Designing a minibinder against a carboxymuconolactone decarboxylase-like protein

The target was a carboxymuconolactone decarboxylase-like domain-containing protein. Its site lay across several helices and nearby loops, mixing charged and nonpolar side chains.

Target sequence: MTAMTQRMKFWGRMSAFARAQLRLTTAAKEGLGDPVLAELVVLRASQLNRCAFCIDMHVTNLREAGVGPRRIDLLPAWEESGDLYTARERAALALTEAVTVLTDGFVPDAVYARAAAHFDETELAHLIAVIVAINNWNRVNVTVRQPPGEEL

Starting binder, 76 residues: GLEELRREVRENKEEAFIYAGLIRETTMLGRMFAAGPTFTEQDAQYVLDALARYGKRFVEYYTEYRRLKAILDPLE

Folding the sequences together gives this model.
């Protein structure tokens, strides 16, 4: 038995669930209206959940967009990376950490307030939705051991 | 100014190619759905509509990127 053998072709087997997940993802990302930010957020969540498939996909998206390579490479250490990320991006990344590793402190008031200072209520709702949506993708893909770079 | 123009060129290029990535992702999912046992015409239309929206946004940002770049390049 190999640890890297995919356990299930979940998304094809669960077509109705997959379509709902796509609709949820699409609504969240389009409503946020900041697709580079959304990609950084989803990449960070994917790193926290150690989802190889999602990391590969979102690193590829950012690289092909021409996003600076240091902004991609240093994302796991965004806290230590100064103004490589804007204050708005840092607020979103802090929220991403708290929502993704939820029971490691829940979502502290200070983290939420920081996000609320940089996102109006509608934007913040969409940001929360983006984070939740990618966590669903991560959890399924890690559970079934979806290989990076392979079709779902 | 010139620095603002540089920023706009960069931002439009980034936006355009992020949407190119979304098109790639959505196409992959569409092929997977089409291969599955329960793919409906309504599901096909949803995928096609998403691709159309992303394609429109790609064209909008790519066109603006090219326009701004044509203005910027002679100044640098």

Nothing was measured in the laboratory; all structures and binding effects were computational predictions. Each mutant was made from the best design so far. Below, positions refer to the binder, while residues named like R19 belong to the target unless stated otherwise.

Mutant 1. Y was changed to A at position 46, where the ring on the binder's second helix had rested against target L22 and R23. The swap greatly boosted predicted affinity and was kept. Alanine contacted R19 and R23, and binder Q42 gained a hydrogen bond to R19. Removing tyrosine may have let this helix settle more favorably.

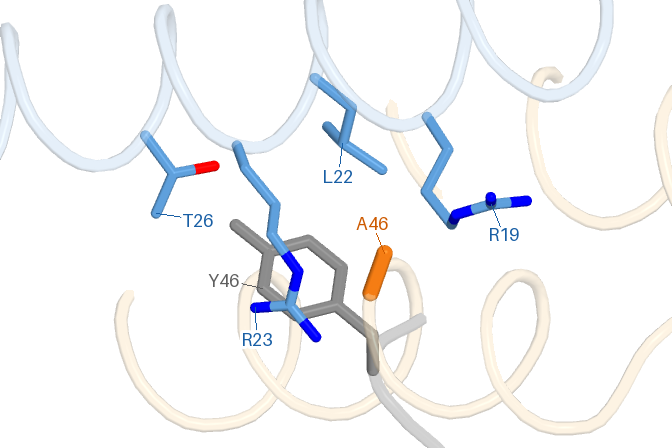
Y to A at position 46, with the old side chain gray, the new one orange, and target R19, L22, R23 and T26 blue. These views use one predicted model apiece and draw its polar contacts as dashes; only those that persist from model to model count as bonds in the text.

Mutant 2. The swaps were Y to V at position 19, which lay against P35, and D to Y at position 43, which formed a salt bridge with R19. With both included, the binder was predicted to fall far short of the best design so far. No reliable binding arrangement emerged. Losing the charge pair was a plausible cause, though neither swap was tested alone.

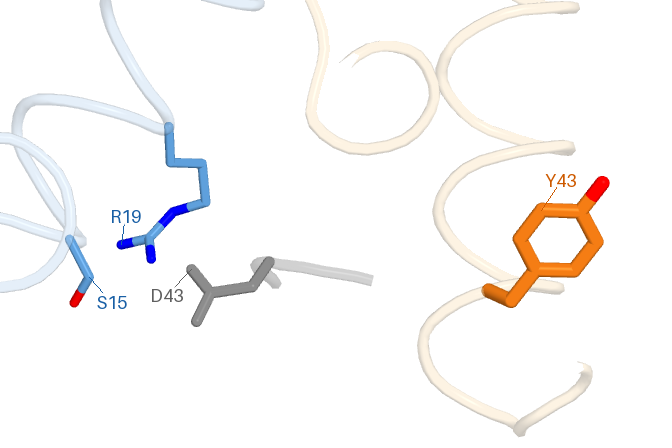
D to Y at position 43, overlaid on the earlier pose, with target S15 and R19.

Mutant 3. M to H at position 32 accompanied A to T at position 50. Methionine had contacted W11, G12 and L152, while alanine grazed L22 and T26. In the model, this mutant performed far worse than the best design so far. Histidine kept the same neighbors and threonine met T26, but binder D49 lost its salt bridge to R23. Polar histidine may have suited the nonpolar patch poorly.

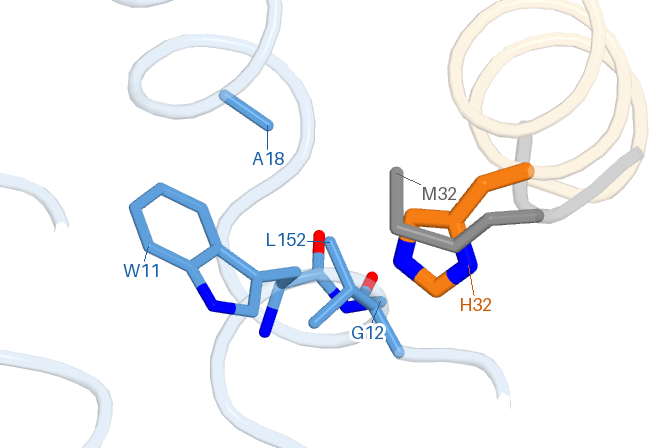
M to H at position 32, with target W11, G12, A18 and L152.

Mutant 4. M to K at position 28 was paired with F to M at position 33. The first site had touched F53, M57, E151 and L152, the second S15, A18 and R19. The pair raised predicted affinity and was carried forward. Lysine contacted F53, E150 and L152 and hydrogen-bonded to the G149 backbone, while methionine retained the ring's partners. A positive charge plausibly suited the target's acidic tail, but its share of the gain was not isolated.

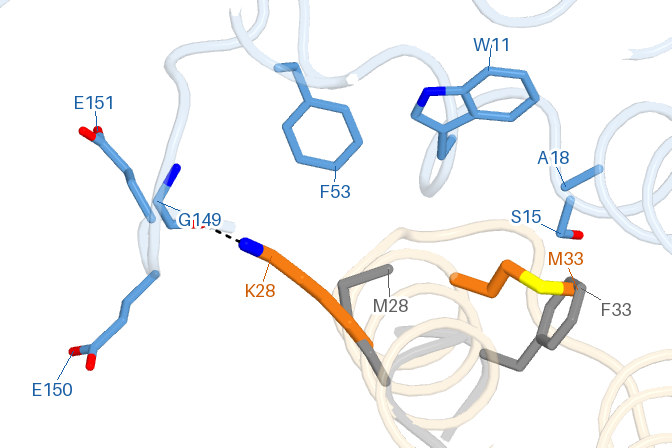
M to K at position 28 and F to M at position 33, with target S15, A18, F53, G149 and E150.

Mutant 5. This combined K to A at position 13, L to K at position 22 and M to S at position 33. The first site had skimmed A65 and the second K29, E39 and N61; the third lay against S15, A18 and R19. With these swaps, the binder was expected to trail the best design so far by a wide margin. It could not be placed confidently, perhaps because serine covered too little surface or the new lysine repelled K29.

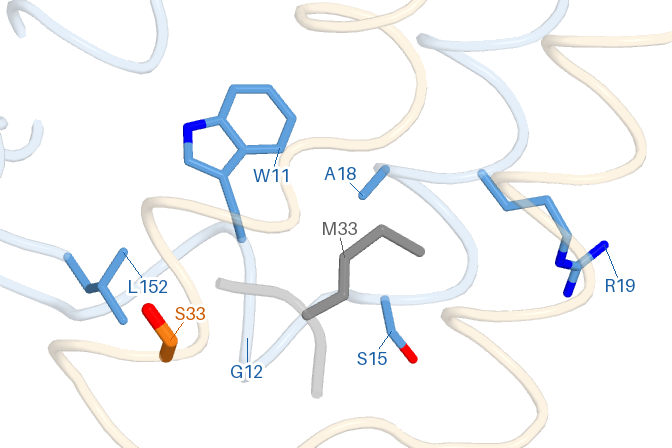
M to S at position 33, overlaid on the earlier pose, with target S15, A18 and R19.

Mutant 6. M to E at position 32 replaced a contact with W11, F53 and L152, and D to N at position 43 altered the partner of S15 and R19. The mutant fared far worse in prediction than the best design so far. Its placement was uncertain. Likely liabilities were a charge among nonpolar residues and an amide unable to form the R19 salt bridge.

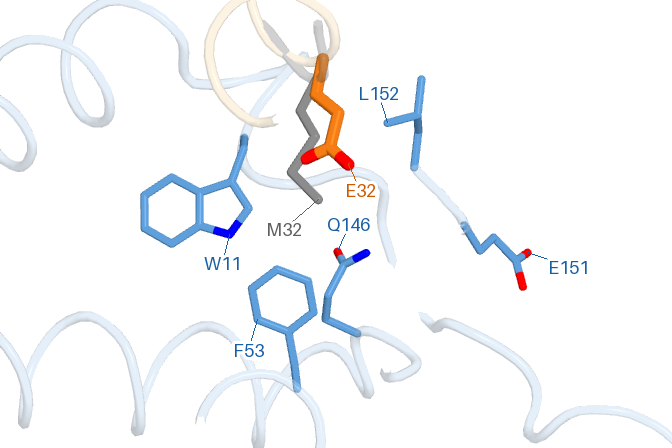
M to E at position 32, overlaid on the earlier pose, with target W11, F53 and L152.

Mutant 7. The swaps were Q to E at position 42, which touched R19, and R to L at position 53, which paired with E30. Together they improved computed affinity, and both were retained. Glutamate formed a salt bridge with R19, leucine rested against E30, and binder D49 paired with R23. Better charge matching along the target's arginines probably helped.

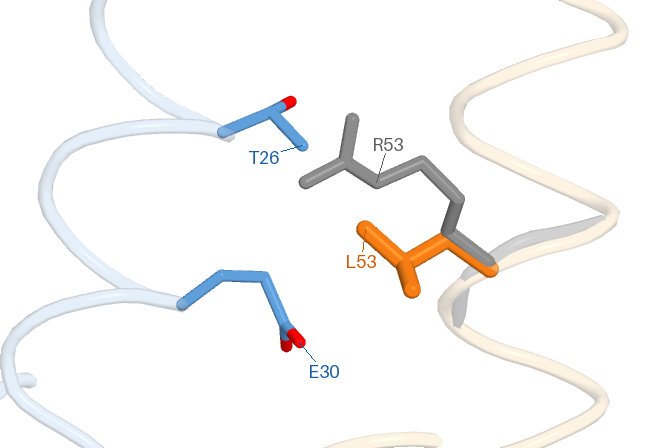
R to L at position 53, with target T26 and E30.

Mutant 8. R to Y at position 31, V to W at position 47 and L to R at position 53 replaced residues touching L152, L22 (faintly) and E30, respectively. As long as all three were present, the binder was predicted to underperform the best design so far severely. Tyrosine and tryptophan found no new partners, arginine regained its E30 salt bridge, and binder M32 lost F53. The added rings may have disturbed the fit.

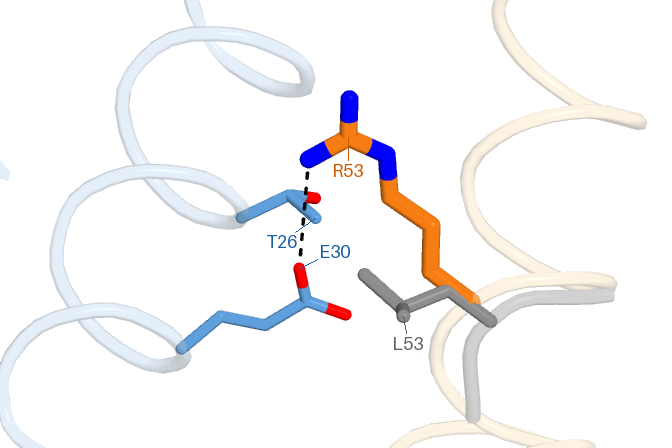
L to R at position 53, with target T26 and E30.

Mutant 9. A was changed to I at position 50, beside target L22. The modelled mutant performed on par with the best design so far and was set aside. Isoleucine also reached R23 and T26, but binder A46 lost R23, suggesting an even trade.

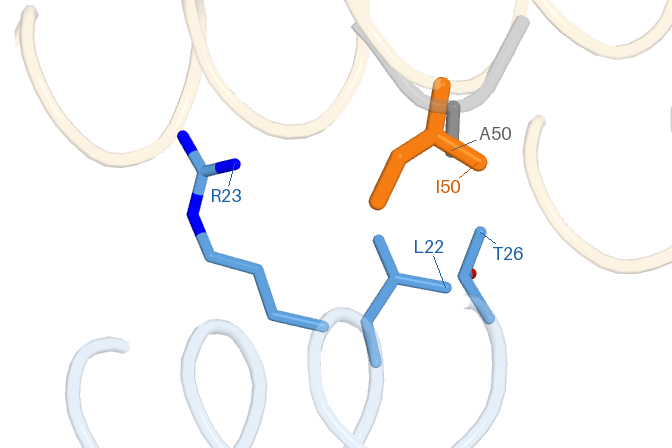
A to I at position 50, with target L22, R23 and T26.

Mutant 10. Y to W at position 19 accompanied K to Y at position 28. The old tyrosine had touched P35 and hydrogen-bonded to E30; lysine had touched F53 and hydrogen-bonded to the G149 backbone. The pair compromised predicted affinity. Tryptophan kept only P35, while the new tyrosine spread over F53 and the tail, hydrogen-bonding to the E151 backbone. Binder M32 lost F53 and L152, possibly crowded out by that ring.

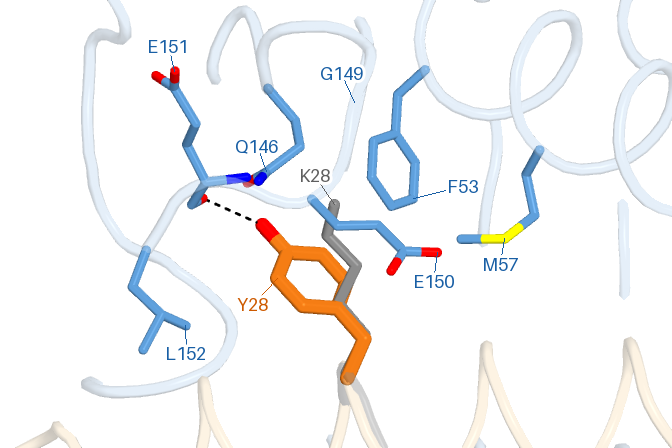
K to Y at position 28, with target F53, G149, E150, E151 and L152.

Mutant 11. Y was changed to T at position 61, which had no lasting target contact. With this swap, the binder was expected to track the best design so far closely, and it was not adopted. Threonine likewise made no lasting contact, which probably explained the tolerance.

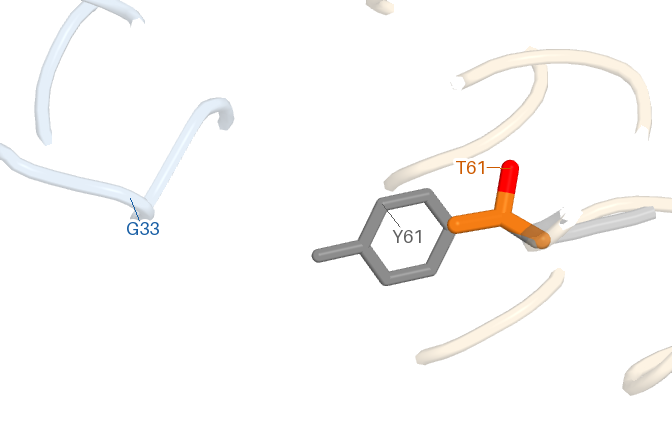
Y to T at position 61, with target G33.

Mutant 12. The first helix received I to V at position 18, L to W at position 22 and E to N at position 25. Isoleucine had contacted P35, V36, E39, L62 and A65, and leucine had grazed K29, E39 and N61. Glutamate had engaged M57 and N61 while lying near E39. The mutant performed better in prediction than the best design so far and replaced it. Valine gave up L62 and A65, but tryptophan lay across K29, P35, A38 and E39, hydrogen-bonding to the last. Asparagine kept M57 and the N61 hydrogen bond. Fuller packing, less repulsion from E39, or both could explain the gain.

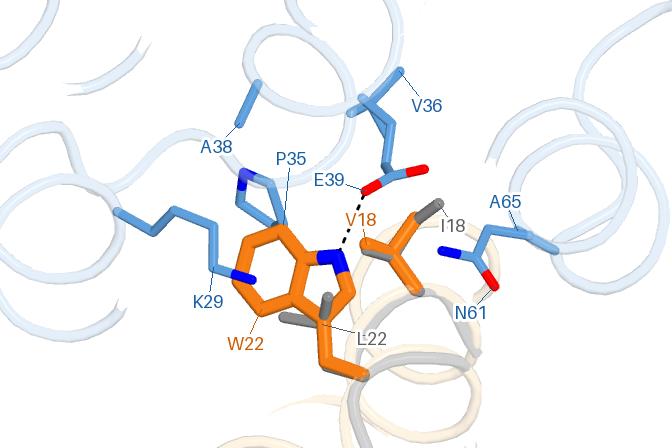
I to V at position 18 and L to W at position 22, with target K29, P35, V36, A38 and E39.

Mutant 13. The swaps were E to L at position 14, against V67, and E to H at position 15, against P35 and near acidic D34. They spared predicted affinity but were not kept. Leucine added G66 and histidine retained P35. Repulsion from D34 apparently mattered little.

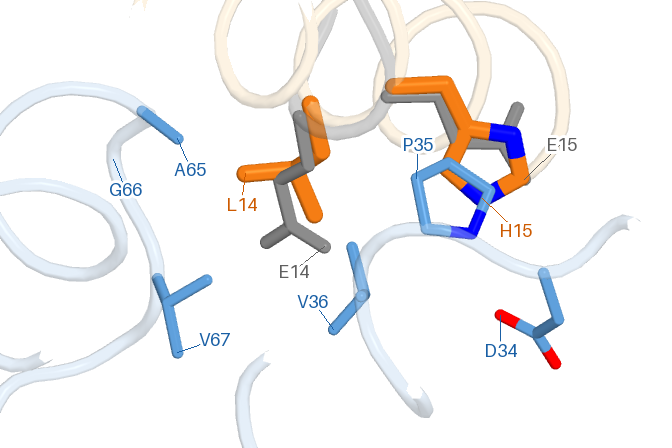
E to L at position 14 and E to H at position 15, with target D34, P35, G66 and V67.

Mutant 14. M to V at position 33 shortened a residue touching S15, A18 and R19, while D to E at position 49 lengthened the partner of R23. Carrying both, the binder was predicted to match the best design so far, which stood. Valine kept only S15, and glutamate preserved the salt bridge. Methionine's full reach seemed dispensable.

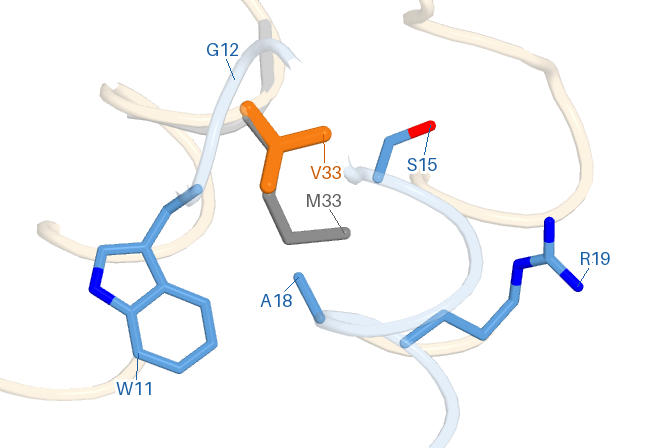
M to V at position 33, with target S15, A18 and R19.

Mutant 15. R was changed to K at position 31, against L152. The mutant came out level with the best design so far in the model, so arginine stayed. Lysine kept the contact, presumably because it offered a similarly long, positive side chain.

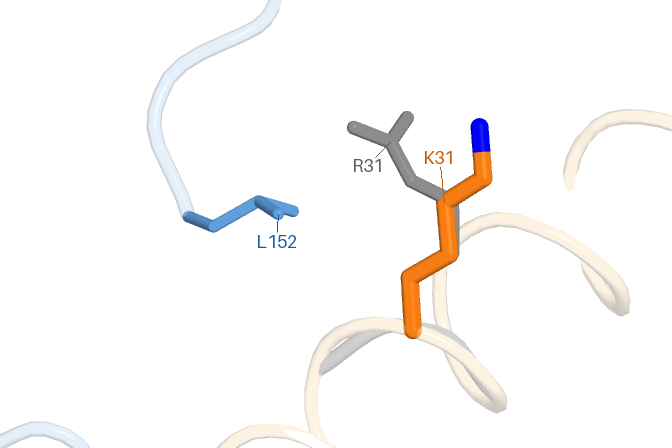
R to K at position 31, with target L152.

Mutant 16. This combined N to R at position 25, L to M at position 29 and D to K at position 43. Asparagine had engaged M57 and N61; leucine W11, L22 and W137; and aspartate S15 and R19. The swaps sharply reduced predicted affinity. Arginine lost the N61 hydrogen bond, methionine traded W11 and L22 for A18, and lysine forfeited the R19 salt bridge. Placing a positive charge beside R19 probably contributed.

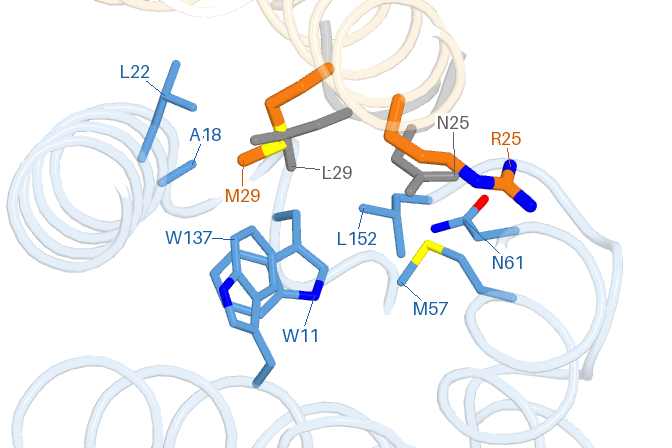
L to M at position 29 and N to R at position 25, with target W11, L22, M57, N61 and W137.

Mutant 17. K to M at position 28 replaced the partner of F53 and G149, and F to M at position 39 altered a loop residue grazing S15. With both included, the binder was expected to stay close to the best design so far, and neither was kept. Position 28 now touched E150 and L152, and the backbone at position 39 hydrogen-bonded to S15. Lysine's charge therefore appeared optional.

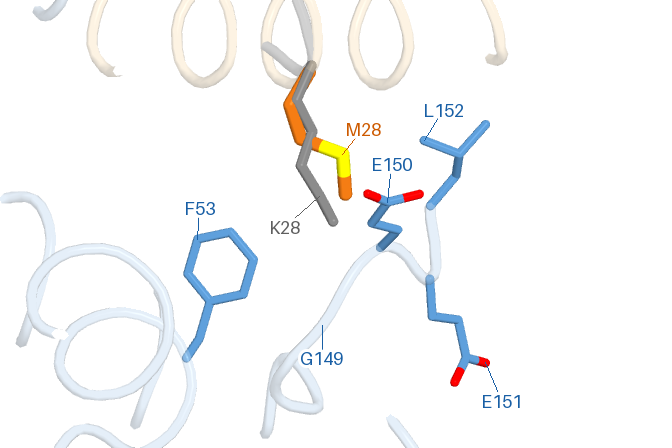
K to M at position 28, with target F53, G149, E150 and L152.

Mutant 18. A was changed to W at position 46, against R19 and R23. Predicted performance was on par with the best design so far, and alanine stayed. Tryptophan kept both partners and added A20. Size alone thus could not explain tyrosine's poorer showing here, and the contacts left the cause unclear.

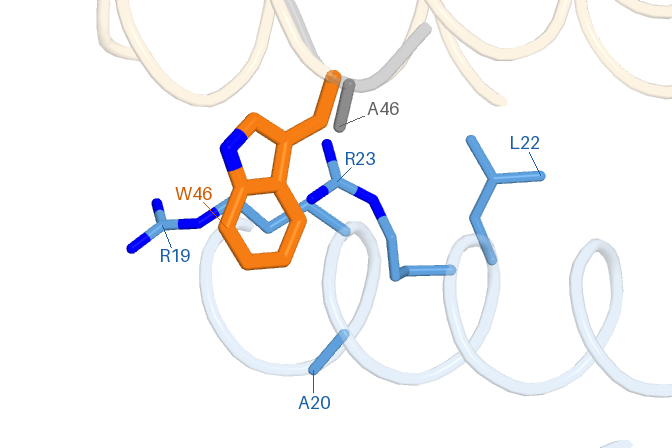
A to W at position 46, with target R19, A20, L22 and R23.

Mutant 19. The swaps were E to A at position 15, beside D34 and P35, and V to I at position 18, against P35, V36 and E39. They left computed affinity about the same and were not retained. Alanine only brushed P35, while isoleucine recovered L62 and A65. This suggested that the gain in mutant 12 owed more to positions 22 or 25 than to valine.

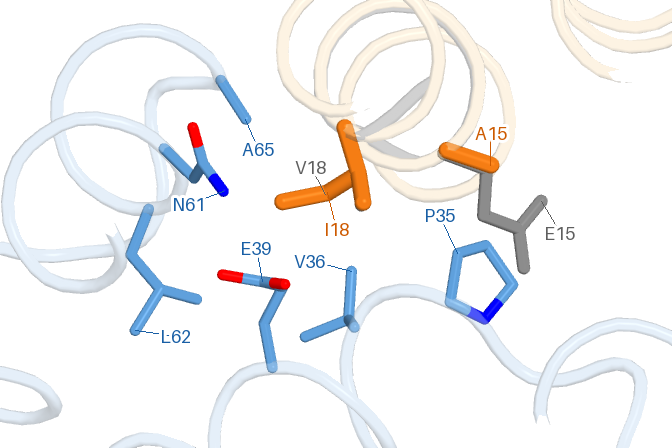
V to I at position 18 and E to A at position 15, with target P35, V36, E39, L62 and A65.

The best design overall was mutant 12, predicted to bind far better than the start. It differed by binder residues V18, W22, N25, K28, M33, E42, A46 and L53.

Final sequence: GLEELRREVRENKEEAFVYAGWIRNTTKLGRMMAAGPTFTEEDAQAVLDALALYGKRFVEYYTEYRRLKAILDPLE

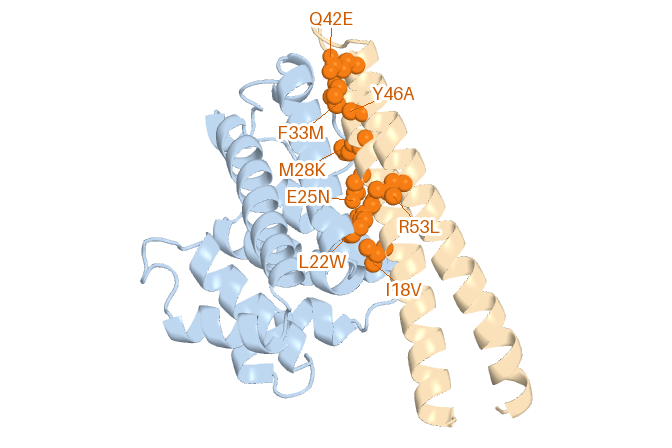
The final complex, with the target pale blue, the binder pale orange and side chains differing from the start as orange spheres.

On the binder's first helix, the predictions favor nonpolar leucine at position 29 and methionine at 32, covering target W11, L22, F53, W137 and L152. They also favor tryptophan at 22 together with neutral asparagine at 25, facing E39 and N61. On the second helix, they favor acids at 42, 43 and 49 opposite R19 and R23, alanine or tryptophan at 46, and leucine at 53 in company with glutamate at 42. Position 28 accepts lysine or methionine, and position 33 methionine or valine.

The clearest residue to avoid is tyrosine at 46. Every mutant that removed the acid at 43 or put a polar residue at 32 was also predicted to bind far worse, although those swaps always came with others.